# Side-chain replacements in a nanobody against Immunity protein 22

The target was Immunity protein 22 from Pseudomonadota: MNKIDYSDDDDFYDQGFEHKGFVSIWIGLSNDKTDMDIDVLQNLCGVGYYELNNQEINHLDFGLVPIDFLIKDLSYSDTFVDHFMHYSRLKGIDHGRWIIAQYDFKYDPLKIKRPIQNDPIFIGYFHYLTME

The starting nanobody, numbered sequentially, was: EVQLQESGGGLVQAGGSLRLSCAASGSISDVQFMGWYRQAPGKQREVVAVISASGSTMYVDSVKGRFTISRDNAKNTVYLQMNSLKPEDTAVYYCNVKKRASSYLSEWGKGTLVTVSS

Predicted complex (target, then binder):
Amino acid sequence: MNKIDYSDDDDFYDQGFEHKGFVSIWIGLSNDKTDMDIDVLQNLCGVGYYELNNQEINHLDFGLVPIDFLIKDLSYSDTFVDHFMHYSRLKGIDHGRWIIAQYDFKYDPLKIKRPIQNDPIFIGYFHYLTME
Amino acid sequence: EVQLQESGGGLVQAGGSLRLSCAASGSISDVQFMGWYRQAPGKQREVVAVISASGSTMYVDSVKGRFTISRDNAKNTVYLQMNSLKPEDTAVYYCNVKKRASSYLSEWGKGTLVTVSS
């Protein structure tokens, strides 16, 4: 899949997702992420602008792994892991290939105007603390 | 830029032990994972073990119970203790670090050869 540039969309800068103190998290199940293929948030999740320096991705090269291994060592994860695990269990997700965390970001799929792909799966947004 | 220096490879009889070391230097402040991969002749490079900055570990099934990865964060050094070695463990072993899941922050050592004789 070729990377698509959405910077000309009317709402590219105006989705309202930037929100200090929250982290939005997705779990990838089926496809390996590569930097050359796609921008996951923009191409698969309908996100316009996001601050790349606030993104963390864990991919451990072991295929599907328990999701607690994916969230471990994400920045400040001790402050949100219990809430994340709760919502992941509610969605029936206990294993994944990779995880994306977007910090200072409060994703809302109801505001997305482009198709949202089934993978990666949005787990939720969570309040985090920088005193970890 | 991260620089990686492996050591500890060599020739060992089946059932023996070796300990690999890999020291990381340079721009290492945001290294999240350190790990060991191996490549046997004619095969693709495969993951062996990884360890996170907090000490969480994962191993490929074929080495579980025999290999132990450990990390000294003060020295920025990762170790692989390889016990009960089998001829099937013969490979070049590569050290790897990851700063974030982006592949461009993944840095590789030059490798150290481990040969396990029957």

All structures and binding effects described here were predicted by computation, not measured experimentally.

## Trial 1

With isoleucine in place of Phe33, tyrosine of Ser56, tryptophan of Met58 and leucine of Ser102, predicted binding fell far below that of the starting design, the initial reference. Phe33 had rested against target Asn58 and Leu60, Ser56 against target Lys72, and Met58 against target Phe62, Val65 and Phe69. The variant could not be placed reliably, perhaps because the added rings crowded this surface.

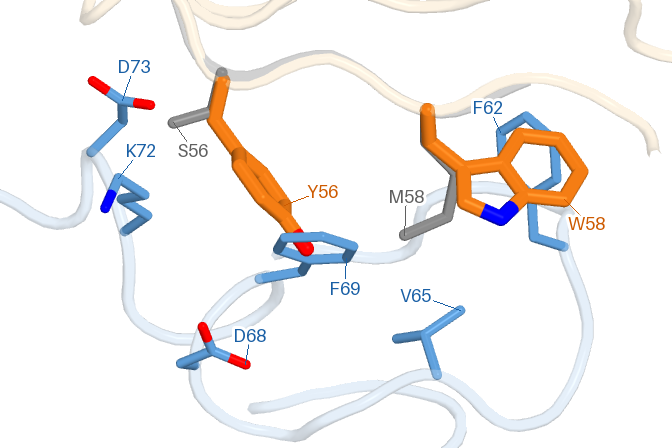
Tryptophan in place of Met58 and tyrosine of Ser56, overlaid on the reference pose near target Phe62, Phe69 and Lys72 (old side chains gray, new orange, target blue). These views use one predicted model apiece and draw its polar contacts as dashes; only those that persist from model to model count as bonds in the text.

## Trial 2

For tyrosine in place of Met58, serine of Lys98, threonine of Arg100 and histidine of Tyr104, the prediction was far worse. Lys98 had formed a salt bridge with target Asp61, and Tyr104 had contacted target Asp35. No credible complex emerged to show which replacement mattered.

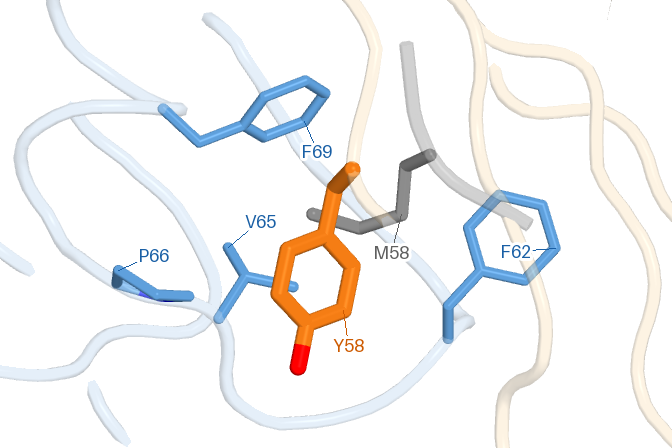
Tyrosine in place of Met58, beside target Phe62, Val65 and Phe69.

## Trial 3

The variant with tyrosine in place of Gln32 and valine of Met58 was predicted to bind far less favorably than the reference. Its position was unresolved. Short, branched valine may not have reached methionine's hydrophobic partners, or tyrosine may have fitted poorly where Gln32 had grazed target Asn58 and Asp73.

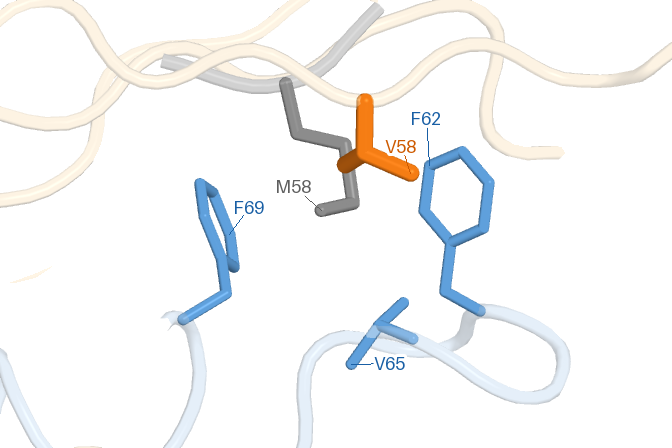
Valine in place of Met58, beside target Phe62, Val65 and Phe69.

## Trial 4

Phenylalanine in place of both Lys99 and Ala101 was a predicted improvement, and this variant became the reference. Phe99 only brushed target Ile57, as Ala101 had, while Phe101 had no lasting contact. Elsewhere, Gln32 gained packing against target Asn58 and Lys98 against target His59, although Ser52 lost packing against target Asp73. The benefit may therefore have been indirect, through the shape of CDR3.

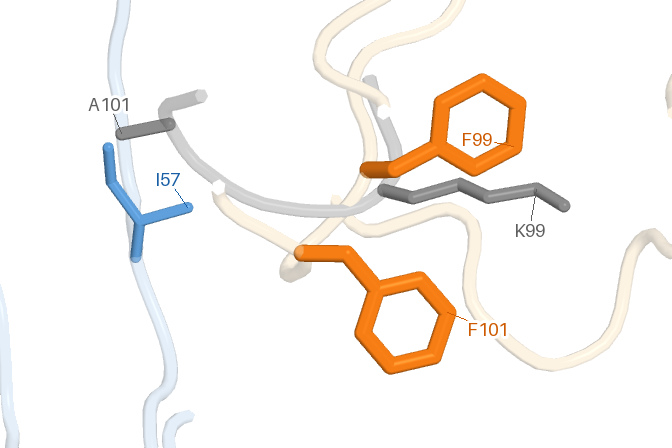
Phenylalanine in place of Lys99 and Ala101, with target Ile57 and the earlier binder overlaid on the new pose.

## Trial 5

With valine in place of Phe33, glutamine of Ala53, serine of Arg100 and threonine of Ser102, predicted binding was severely impaired. No dependable arrangement was found. In the reference, Arg100 formed a salt bridge with target Glu56, and Phe33 lay against target Asn58, Leu60 and Phe69. Losing the charge, the ring or both was a plausible cause.

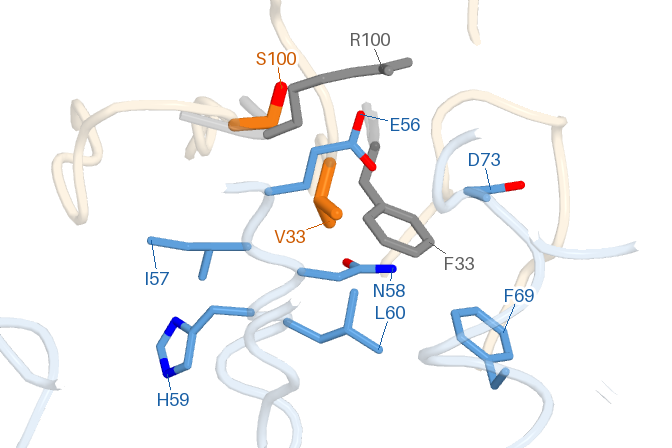
Serine in place of Arg100 and valine of Phe33, near target Glu56, Leu60 and Phe69.

## Trial 6

Glutamine in place of Lys98 and asparagine of Leu105 were predicted to reduce affinity greatly. Lys98 had engaged target His59 and Asp61, while Leu105 had skimmed target Ile57 and His59. The pair removed a positive charge and nonpolar surface together, and the uncertain complex could not separate their effects.

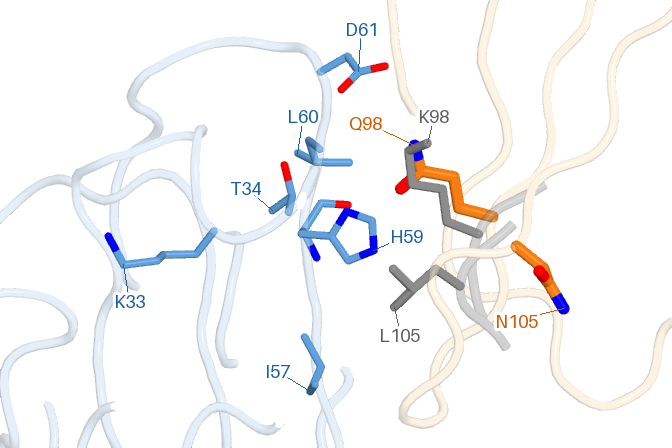
Glutamine in place of Lys98 and asparagine of Leu105, near target Ile57, His59 and Asp61.

## Trial 7

With threonine in place of Gln32 and Lys98, tryptophan of Phe33 and leucine of Arg100, predicted binding fell far below the reference. The binder found no convincing position. Both basic partners of target Glu56 and Asp61 were gone, and tryptophan may have been too large beside target Leu60 and Phe69.

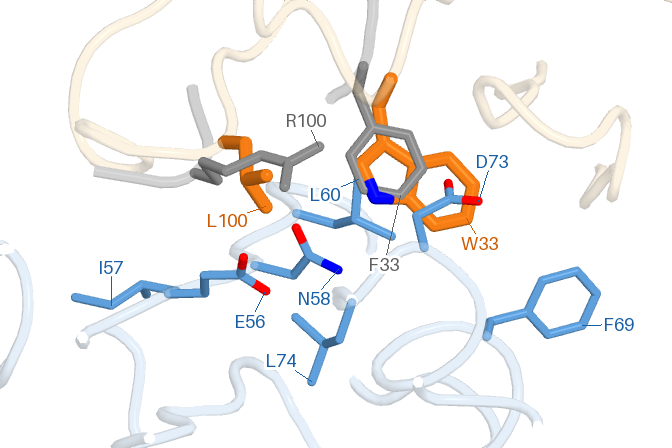
Leucine in place of Arg100 and tryptophan of Phe33, near target Glu56, Leu60 and Phe69.

## Trial 8

For methionine in place of Phe33, histidine of Ala53, phenylalanine of Thr57 and tyrosine of Arg100, the prediction was far worse. The complex was poorly defined. Ala53 and Thr57 had made only marginal contacts, so losing the Phe33 ring or the Arg100 salt bridge seemed the likelier explanation.

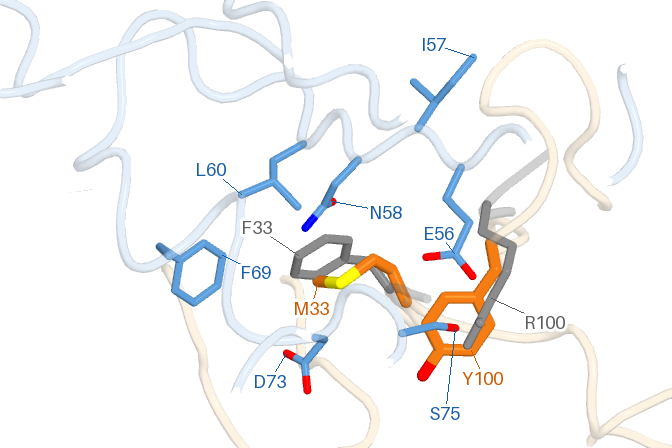
Tyrosine in place of Arg100 and methionine of Phe33, near target Glu56, Leu60 and Phe69.

## Trial 9

The variant with arginine in place of Ala53, serine of Lys98, glycine of Phe101 and phenylalanine of Tyr104 was predicted to bind more favorably and became the reference. Tyr104 and Phe101 had lacked stable contacts. Now Phe104 nestled against target Val40, Ile57, His59 and Trp98, a largely nonpolar patch suited to a ring without a hydroxyl. Gly101 formed a backbone-to-backbone hydrogen bond with target Ile57, perhaps helped by its flexibility.

Ser98 gave up lysine's salt bridge but hydrogen-bonded to the backbone of target His59. Arg53, like alanine, only grazed target Asp73, and Arg100 lost its salt bridge. Because Ser98 had also appeared in trial 2, it did not ensure improvement by itself.

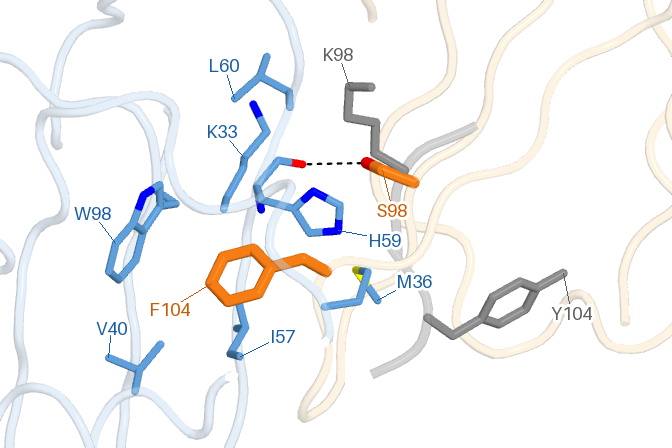
Phenylalanine in place of Tyr104 and serine of Lys98, near target Val40, Ile57, His59 and Trp98, with the earlier binder overlaid.

## Trial 10

Arginine in place of Ser52, asparagine of Arg53, lysine of Ser56 and threonine of Ser102 gave a large predicted regression. Ser56 had contacted target Phe69, and Ser102 target Leu52 and Gln55. The new geometry was uncertain, but long, positive side chains near target Lys72 could have caused crowding or repulsion.

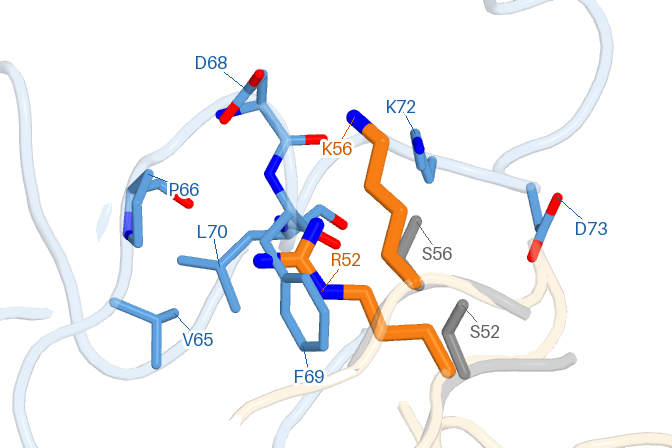
Arginine in place of Ser52 and lysine of Ser56, overlaid on the reference pose near target Phe69, Lys72 and Asp73.

## Trial 11

With leucine in place of Phe33, tyrosine of Ser54, isoleucine of Ser98 and lysine of Ser103, predicted binding was severely impaired. The binder adopted another orientation, with Leu33 against target Phe62 and Ile98 against target His95. The lost hydrogen bonds, from Ser54 to target Asp73 and Ser98 to target His59, may have helped hold the earlier one.

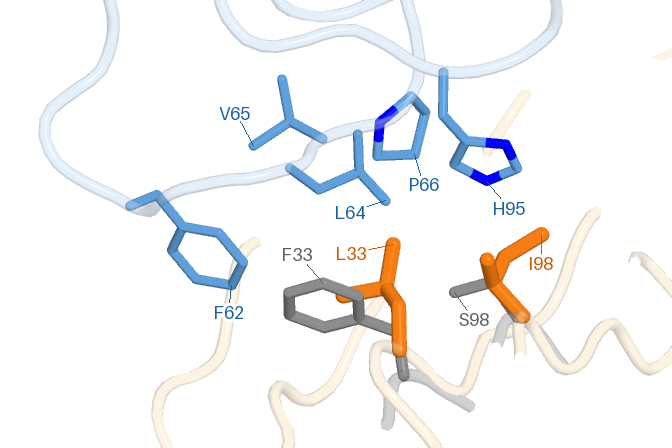
Leucine in place of Phe33 and isoleucine of Ser98, near target Phe62 and His95, with the earlier binder overlaid.

## Trial 12

Threonine in place of Ile28, aspartate of Ser56, alanine of Thr57 and leucine of Met58 were predicted to enhance affinity, and all were carried forward. Asp56 kept the contact with target Phe69 and added a salt bridge to target Lys72, a plausible though unisolated contributor. Leu58 retained target Phe62, Val65 and Phe69 but not Pro66. Binder positions 28 and 57 still made little or no contact. Elsewhere, Ser52 settled against target Phe69, and Arg100 regained its bridge to target Glu56.

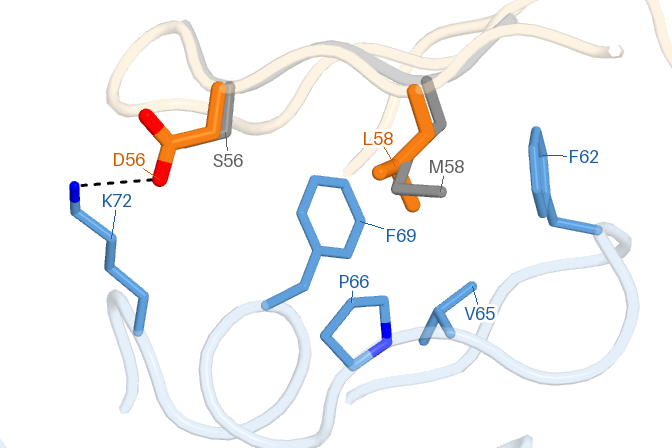
Leucine in place of Met58 and aspartate of Ser56, near target Phe62, Phe69 and Lys72.

## Trial 13

With serine in place of Phe33, asparagine of Ser54, valine of Asp56 and tryptophan of Gly101, predicted binding fell far below the reference. Of the former ring's partners, Ser33 kept only target Leu60. Asn54 lost the hydrogen bonds to target Asp73, Val56 the bridge to target Lys72, and Trp101 the backbone bond to target Ile57. New contacts elsewhere apparently did not compensate.

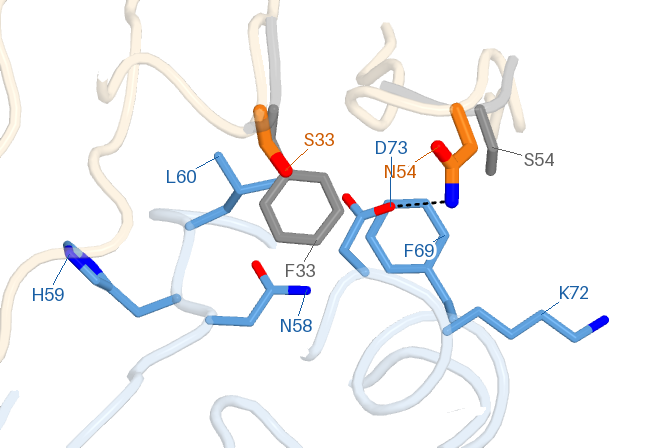
Serine in place of Phe33 and asparagine of Ser54, near target Leu60, Phe69 and Asp73.

## Trial 14

For isoleucine in place of Val31, aspartate of Gln32 and Leu105, and glutamate of Ser98, the prediction was far worse. Gln32 had hydrogen-bonded to target Asp73, and Ser98 and the Leu105 backbone to target His59. No reliable complex was obtained, possibly because target Asp61 and Asp73 repelled the added acids.

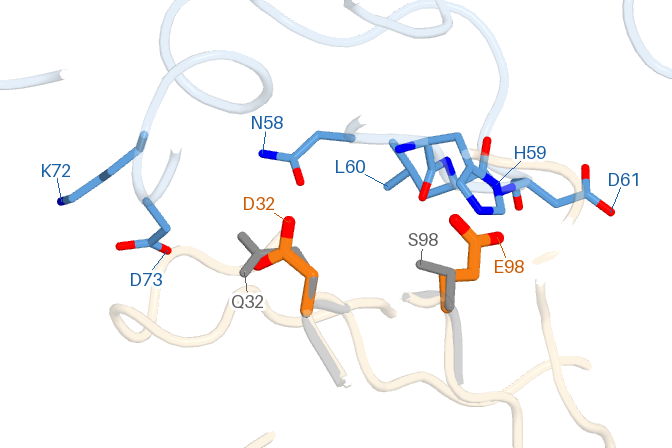
Glutamate in place of Ser98 and aspartate of Gln32, overlaid on the reference pose near target His59, Asp61 and Asp73.

## Trial 15

The variant with asparagine in place of Asp30 and Gln32, isoleucine of Val31 and glutamate of Ser98 was predicted to bind far less favorably. The shorter Asn32 hydrogen-bonded to target Asn58 rather than Asp73. Glu98 bonded to target His59 but no longer to its backbone, and Ser54 and Leu105 lost backbone hydrogen bonds, suggesting a loosened fit.

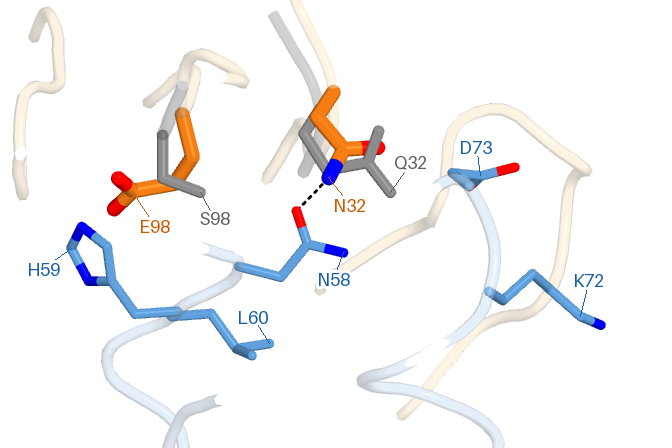
Asparagine in place of Gln32 and glutamate of Ser98, near target Asn58, His59 and Asp73.

## Trial 16

Leucine in place of both Ser98 and Phe99 gave a large predicted regression. Leu98 lacked serine's hydrogen bond to target His59, and Leu99 lost phenylalanine's light contacts. Gln32 also released target Asn58 and Asp73, and Phe33 released target His59. Added bulk at binder position 98 may have pushed the surfaces apart, although either replacement could have contributed.

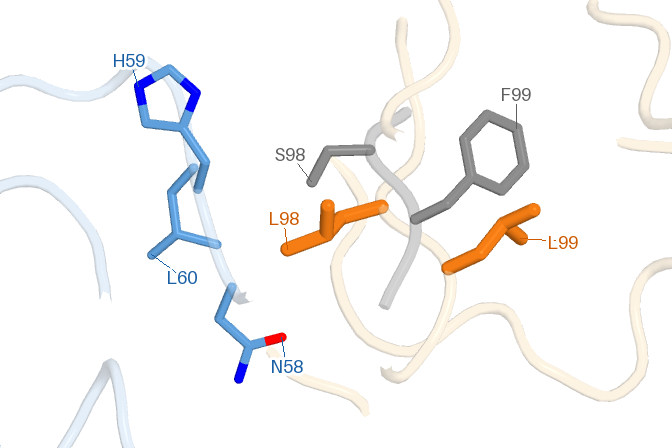
Leucine in place of Ser98 and Phe99, near target Asn58, His59 and Leu60.

## Trial 17

With asparagine in place of Arg53 and arginine of Ser54, predicted binding was impaired. Arg54 exchanged serine's hydrogen bonds to target Asp73 for a bond to the backbone of target Lys72 and a salt bridge with target Asp78. The Asn53 backbone bonded to target Asp73, but Gln32 no longer did. The new contacts apparently did not repay these losses.

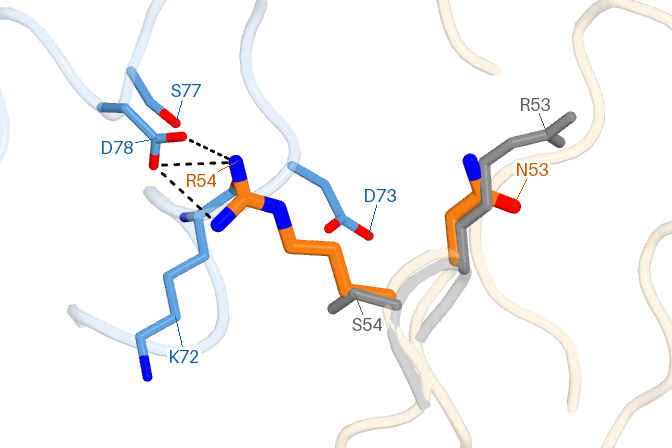
Arginine in place of Ser54 and asparagine of Arg53, near target Lys72, Asp73 and Asp78.

## Final design and target preferences

The best design, from trial 12, was predicted to bind far better than the start, with a confidently modelled interface: EVQLQESGGGLVQAGGSLRLSCAASGSTSDVQFMGWYRQAPGKQREVVAVISRSGDALYVDSVKGRFTISRDNAKNTVYLQMNSLKPEDTAVYYCNVSFRGSSFLSEWGKGTLVTVSS

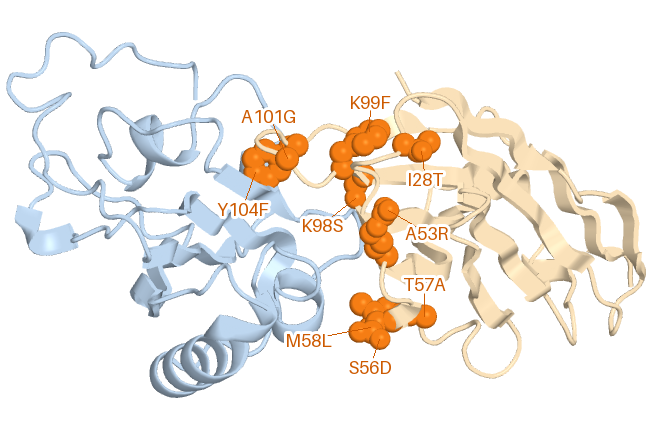
The final complex, with target pale blue, binder pale orange and side chains differing from the start as orange spheres.

Since replacements always came in groups, individual preferences remained inferences. The predictions favored nonpolar coverage: aromatic Phe33 against target Leu60 and Phe69, medium-sized Leu58 with Val47 and Val50 around target Phe62, and Phe104 against target Val40, Ile57 and Trp98. They favored complementary charges, with Asp56 facing target Lys72 and Arg100 facing target Glu56. Small residues suited the close hydrogen bonds of Ser54, Ser98 and Gly101 to target Asp73, His59 and Ile57, respectively, supported by Gln32 at target Asp73 and Tyr37 at target Asp61.

The predictions disfavored combinations that replaced binder Gln32, Phe33, Ser54 or Arg100, put an aromatic residue or valine at position 58, added positive charge at 52 and 56, or exchanged Ser98 for an acidic or bulky aliphatic residue.